Nanobody replacements against Complement C1q-like protein 4

The target is Complement C1q-like protein 4 from Ostreidae, possibly a single domain of it: MNALVNVSTRIGFTAGATSINTTWNSGTLVFPKVITNVGNGYNPSDGVFTAPRAGVYVFFVNVQGYNTQTIYVDIVLNGAIKVRTMANTYYDAGPNLAVLSLQRGDRVWIKHYSGQGYTTHSDSPITTFSGFLI

The starting binder is a nanobody, numbered sequentially like the target: EVQLVESGGGLVQPGGSLRLSCAASGGTSSINFMGWFRQAPGKEREFVAAILLTSGATAYADSVKGRFTISADNSKNTAYLQMNSLKPEDTAVYYCAKAGDNFELDWGQGTLVTVSS

All structures and binding effects here are predictions, obtained by scoring computer-built interfaces rather than by measurement.

What do A57Y and L105T do together? In the binder, CDR2 residue Ala57 only grazes target Pro95, Asn96 and Leu97, while CDR3 residue Leu105 rests against target Ile134.

Result: The variant is inferior by the score, so the starting design remains the parent, the best design so far. Tyr57 meets all three target residues plus Phe60 and hydrogen-bonds to Asn96, while Thr105 keeps Ile134. Binder Phe33 gains target Ile134, but binder Ser55 and Phe103 lose target Pro95 and Phe13, respectively. Those losses may outweigh the gains.

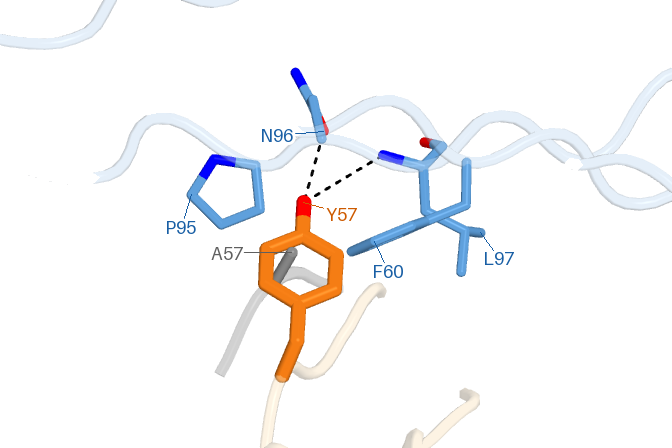
A57Y beside target Phe60, Pro95, Asn96 and Leu97, with the old side chain gray, the new one orange and target residues blue. The close-ups each come from a single predicted structure, whose polar contacts are dashed; the description keeps to bonds found in a majority of the models.

What about A57I alone, enlarging the alanine that brushes target Pro95, Asn96 and Leu97?

Result: The modelled interface deteriorates. Ile57 lies against all three and binder Ile31 reaches target Phe132, but binder Ser55 and Ala59 lose target Pro95 and Leu97. A larger residue here may displace its neighbours.

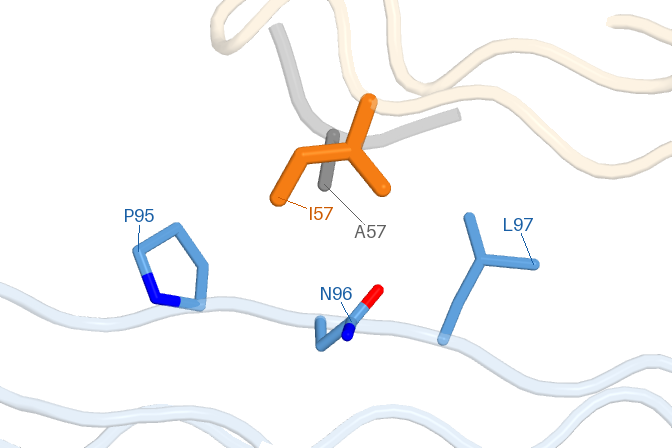
A57I beside target Pro95, Asn96 and Leu97.

How does a round with F33L and T54S fare? Binder Phe33, in CDR1, touches target Val58, Leu97 and Phe132; Thr54, in CDR2, has no lasting contact.

Result: The design is far inferior by the score and cannot be placed reliably on the target. Leucine may cover this hydrophobic patch less fully than a ring, although T54S could contribute.

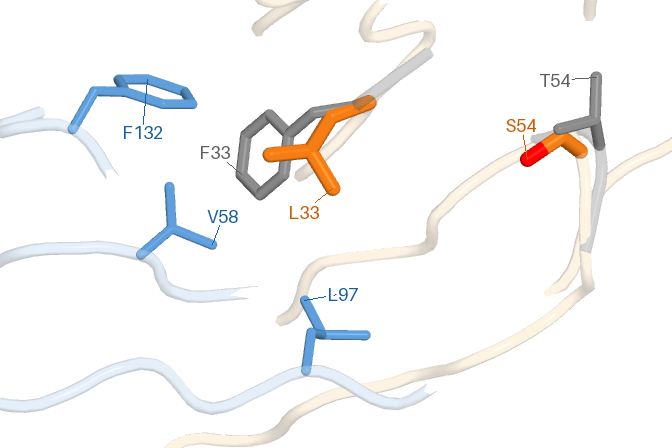
F33L and T54S with target Val58, Leu97 and Phe132.

What follows from A50P with F103R? Binder Ala50, in CDR2, skims target Leu97, and Phe103, in CDR3, lies across target Gly12, Phe13, Thr36 and Phe132.

Result: The modelled interface deteriorates sharply, leaving no dependable pose. Arginine brings a charge to a largely nonpolar surface, and proline may distort the binder's backbone. Either could be responsible.

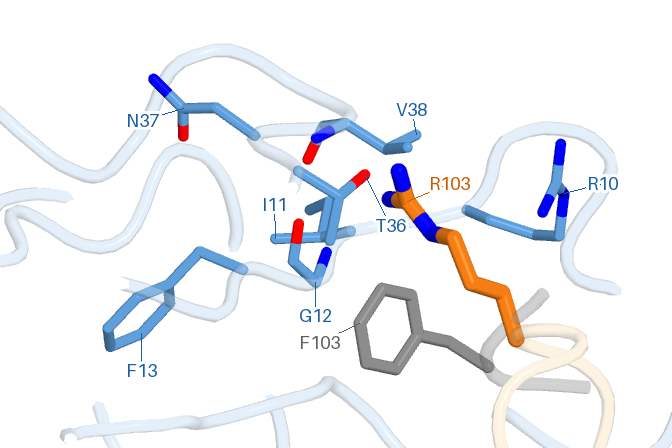
F103R laid onto the parent's pose, near target Arg10, Gly12, Phe13 and Thr36.

What does F103L do alone, exchanging the ring on target Gly12, Phe13, Thr36 and Phe132 for an aliphatic side chain?

Result: By the score it is far inferior, and its placement is uncertain. Hydrophobicity alone seems insufficient. Because target Gly12 has no side chain, it probably leaves a flat stretch of strand that suits a ring.

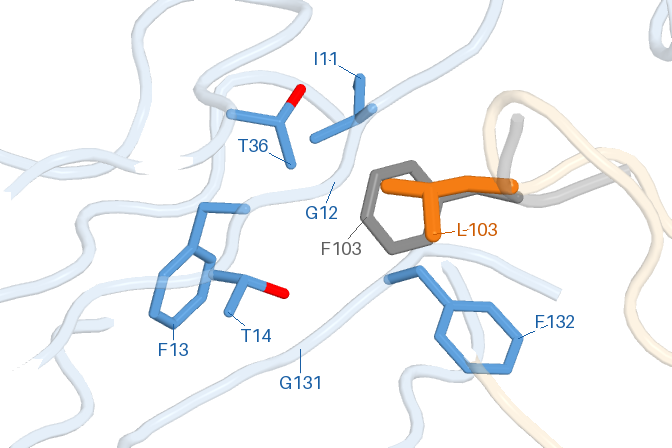
F103L with target Gly12, Phe13, Thr36 and Phe132.

How does L105Y affect the design, given that binder Leu105 leans on target Ile134?

Result: A large deterioration of the modelled interface follows, with no trustworthy pose. Tyrosine's rigid ring may be too bulky here, or its hydroxyl may lack a partner.

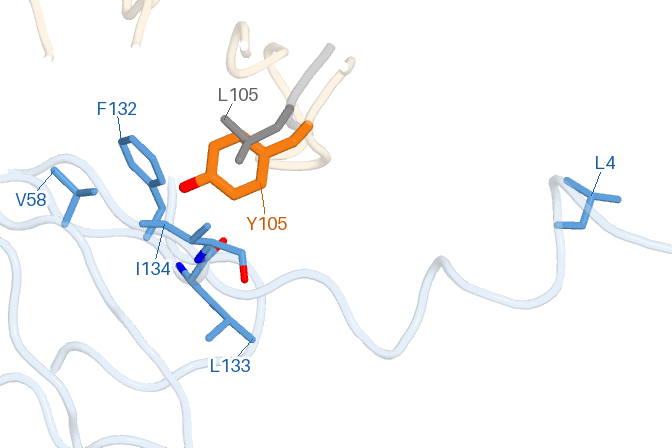
L105Y with target Val58, Phe132, Leu133 and Ile134.

What happens with F33P and L52Y? Binder Phe33 covers target Val58, Leu97 and Phe132, and Leu52, in CDR2, touches target Phe60 and Leu97.

Result: This pair is far inferior by the score and yields no clear binding arrangement. Proline removes an aromatic surface and constrains the backbone, while tyrosine may crowd the space that leucine fills. Their effects cannot be separated.

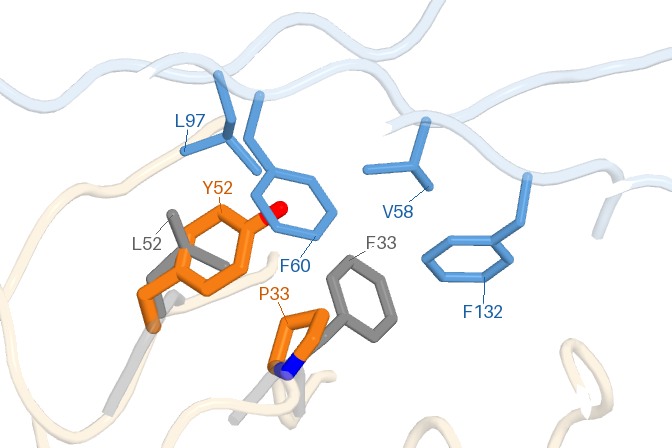
F33P and L52Y laid onto the parent's pose, with target Val58, Phe60, Leu97 and Phe132.

And A57N with T58D? Binder Ala57 and Thr58, both in CDR2, lightly touch target Asn96 and Leu97, and Ala57 also grazes Pro95.

Result: The modelled interface deteriorates greatly, and the new contacts cannot be read with confidence. An amide and a carboxylate near target Leu97 might shed water without finding polar partners in return.

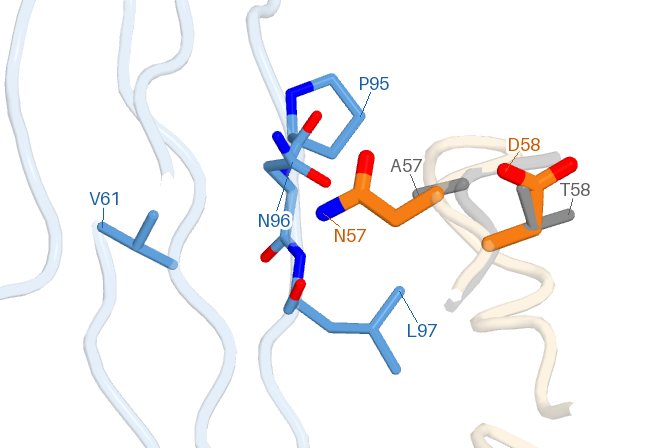
A57N and T58D laid onto the parent's pose, near target Pro95, Asn96 and Leu97.

What comes of L105M, replacing the binder leucine that sits against target Ile134?

Result: The modelled interface improves, and this design becomes the parent. Met105 keeps target Ile134 and also reaches Phe132. Its flexible, unbranched side chain probably adapts to both hydrophobic residues.

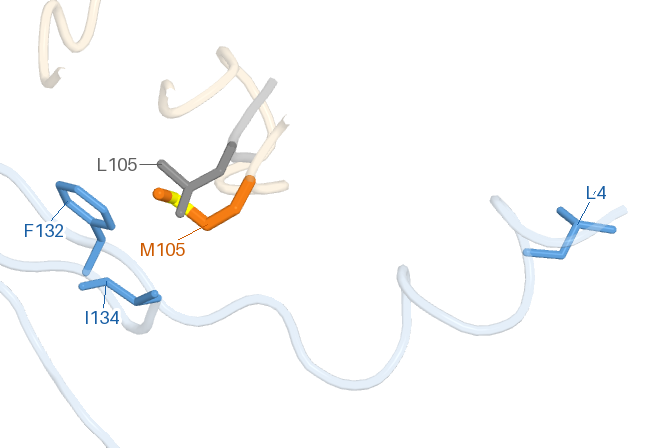
L105M with target Leu4, Phe132 and Ile134.

How do A99I and M105Y compare with this parent? Binder Ala99, in CDR3, touches target Phe132, and Met105 spans target Phe132 and Ile134.

Result: The variant is far inferior by the score, with no reliable pose. Tyrosine at 105 is already unfavorable alone, so it may account for the loss. Ile99 could add crowding, but its own effect is unknown.

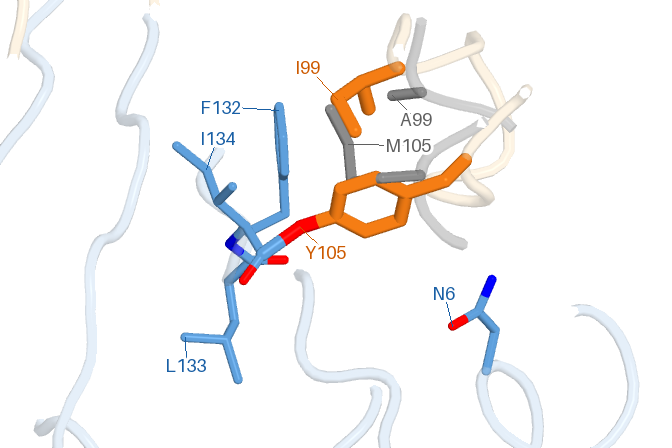
M105Y and A99I with target Asn6, Phe132, Leu133 and Ile134.

What does F103L do with Met105 present? In this parent, binder Phe103 contacts target Ile11, Gly12, Thr36, Val38 and Phe132.

Result: Again the modelled interface deteriorates severely, and the binder's position is unresolved. The gain at 105 apparently cannot make up for the missing ring.

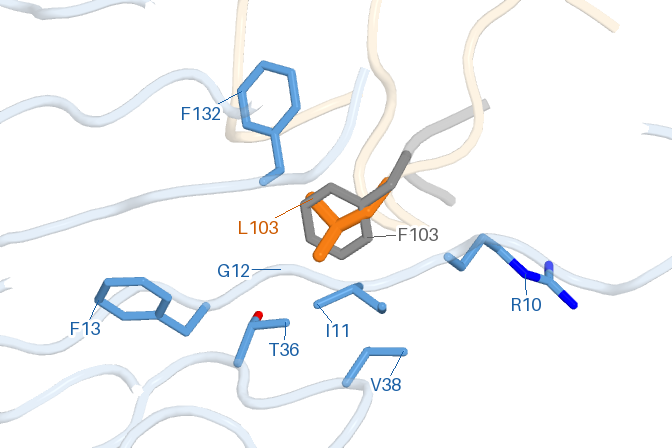
F103L with target Ile11, Gly12, Thr36, Val38 and Phe132.

What is the effect of T58Y with M105V? Binder Thr58 just brushes target Asn96 and Leu97, while Met105 rests on target Phe132 and Ile134.

Result: The design is superior by the score, and both replacements pass into the new parent. Tyr58 still only brushes its target neighbours, and Val105 keeps both partners. Binder Phe33 gains target Ile134, while binder Phe103 loses target Val38 and binder Glu104 loses a salt bridge to target Arg10. Compact valine may leave room for Phe33, but the contacts do not clearly explain the gain, and neither replacement can be credited alone.

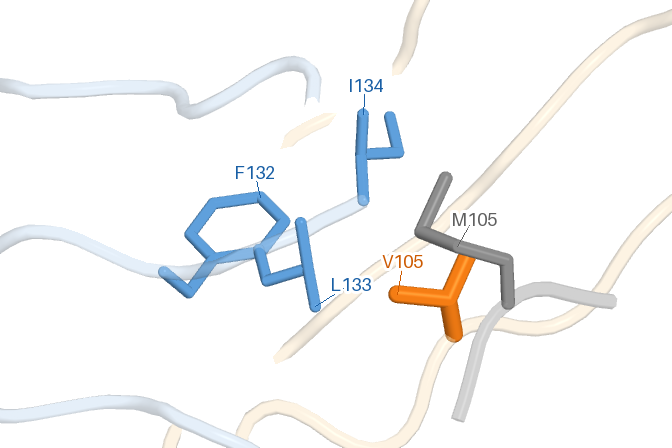
M105V with target Phe132, Leu133 and Ile134.

Where do F33V and N102Y lead? Binder Phe33 now touches target Val58, Phe132 and Ile134, and Asn102, in CDR3, makes a backbone hydrogen bond to target Arg10.

Result: The modelled interface deteriorates steeply, and no convincing pose emerges. Valine is probably too short to span this patch. A backbone bond can survive a side-chain change, though Tyr102 might reshape the loop.

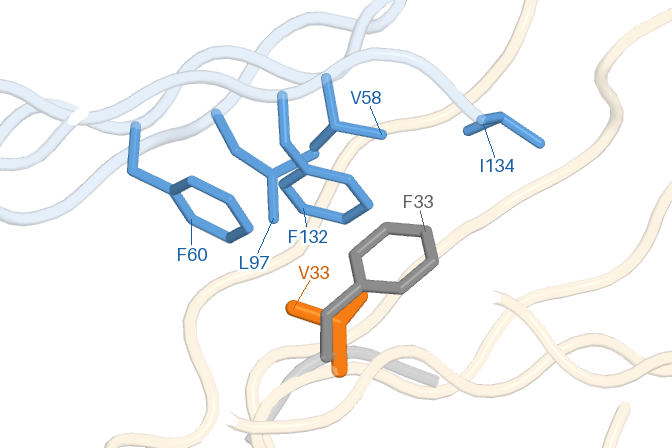
F33V with target Val58, Phe60, Leu97, Phe132 and Ile134.

What about F33Y with Y58S? Binder Phe33 sits on target Val58, Phe132 and Ile134, and binder Tyr58 skims target Asn96 and Leu97.

Result: By the score this round's design is far inferior, and it lacks a well-defined pose. Tyr33 may push a hydroxyl into nonpolar surroundings, but losing the ring at binder position 58 could also matter.

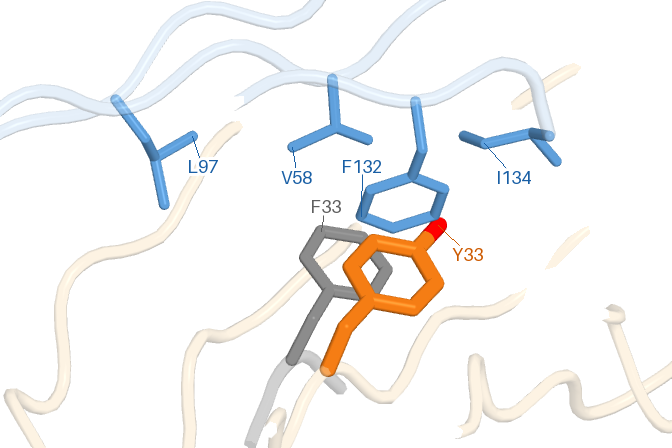
F33Y with target Val58, Leu97, Phe132 and Ile134.

How does F103L fare alongside Tyr58 and Val105? Here binder Phe103 lies on target Gly12, Phe13, Thr36 and Phe132.

Result: It is far inferior by the score, although this time the contacts can be read. Leu103 keeps target Gly12 and Phe132 but loses Phe13 and Thr36, supporting the idea that the ring's breadth matters. Binder Glu104 regains its salt bridge to target Arg10 without rescuing the design.

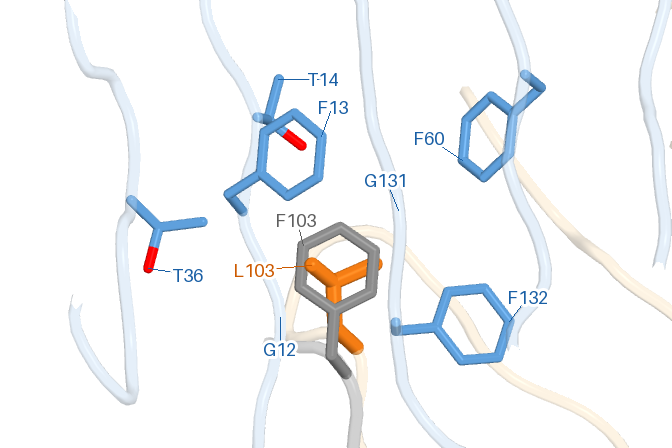
F103L with target Gly12, Phe13, Thr14, Thr36 and Phe132.

What do I31M and L52N change? Binder Ile31, in CDR1, and Leu52 both rest against target Phe60.

Result: The modelled interface deteriorates by a wide margin. Both new residues still touch target Phe60, binder Phe33 joins them, and binder Glu104 forms the salt bridge to target Arg10, so the contacts do not explain the loss. Partly burying asparagine's polar amide may be the cost, though Met31 could share the blame.

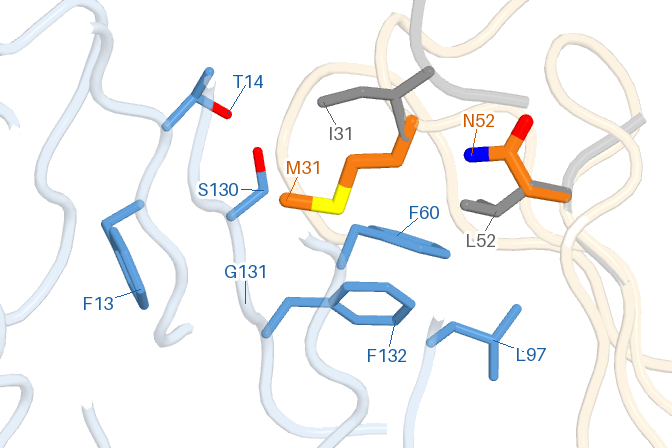
I31M and L52N with target Phe13, Phe60, Leu97 and Phe132.

What happens with F33W and Y58F? Binder Phe33 contacts target Val58, Phe132 and Ile134, while binder Tyr58 grazes target Asn96 and Leu97.

Result: The pair is far inferior by the score. Trp33 keeps the same partners, and Phe58 has no persistent contact. Binder Ile31 loses target Phe60, and binder Ala57 loses target Pro95 and Asn96. The larger indole may prop the surfaces apart, or Y58F may shift CDR2.

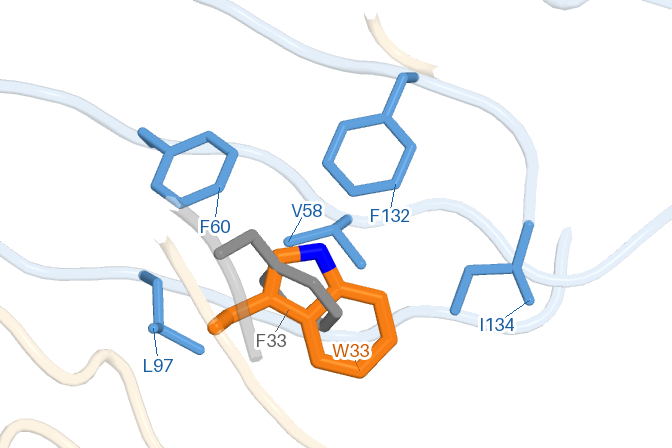
F33W with target Val58, Phe60, Leu97, Phe132 and Ile134.

The best design overall carries T58Y and L105V, the latter reached through methionine. It has a confidently predicted interface and is far superior to the start by the score: EVQLVESGGGLVQPGGSLRLSCAASGGTSSINFMGWFRQAPGKEREFVAAILLTSGAYAYADSVKGRFTISADNSKNTAYLQMNSLKPEDTAVYYCAKAGDNFEVDWGQGTLVTVSS

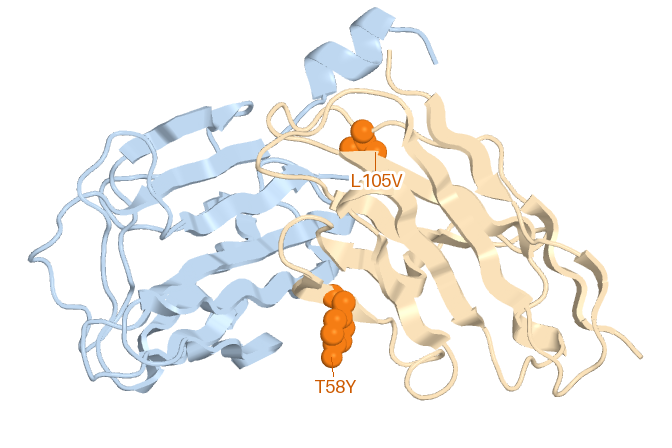
The final complex, with the target pale blue, the binder pale orange and the side chains changed by T58Y and L105V as orange spheres.

The predictions favor a closely fitted hydrophobic face against this target's strands. The clearest preference is for phenylalanine at binder position 103, over target Gly12, Phe13, Thr36 and Phe132, where leucine is far inferior in every parent. They also favor keeping binder Phe33 on target Val58, Phe132 and Ile134, although every replacement there comes with a second change. At binder position 105, beside target Phe132 and Ile134, they favor a nonaromatic hydrophobic residue: methionine, or valine together with Tyr58.

Around this core, the favored design keeps binder Ile31 and Leu52 on target Phe60, and small binder residues Ser55, Ala57 and Ala59 along target Pro95 to Leu97. Binder Ala99 meets target Phe132, and binder Asn102 and Glu104 meet target Arg10. The nanobody framework contributes too, with Phe37 and Trp107 on target Ile134 and Phe47 on target Val99.

The predictions disfavor tyrosine at binder position 105 and extra bulk at 57. Paired replacements suggest, less firmly, avoiding proline at 33 or 50 and polar or charged side chains on the hydrophobic face. An added hydrogen bond or salt bridge does not by itself ensure better predicted binding.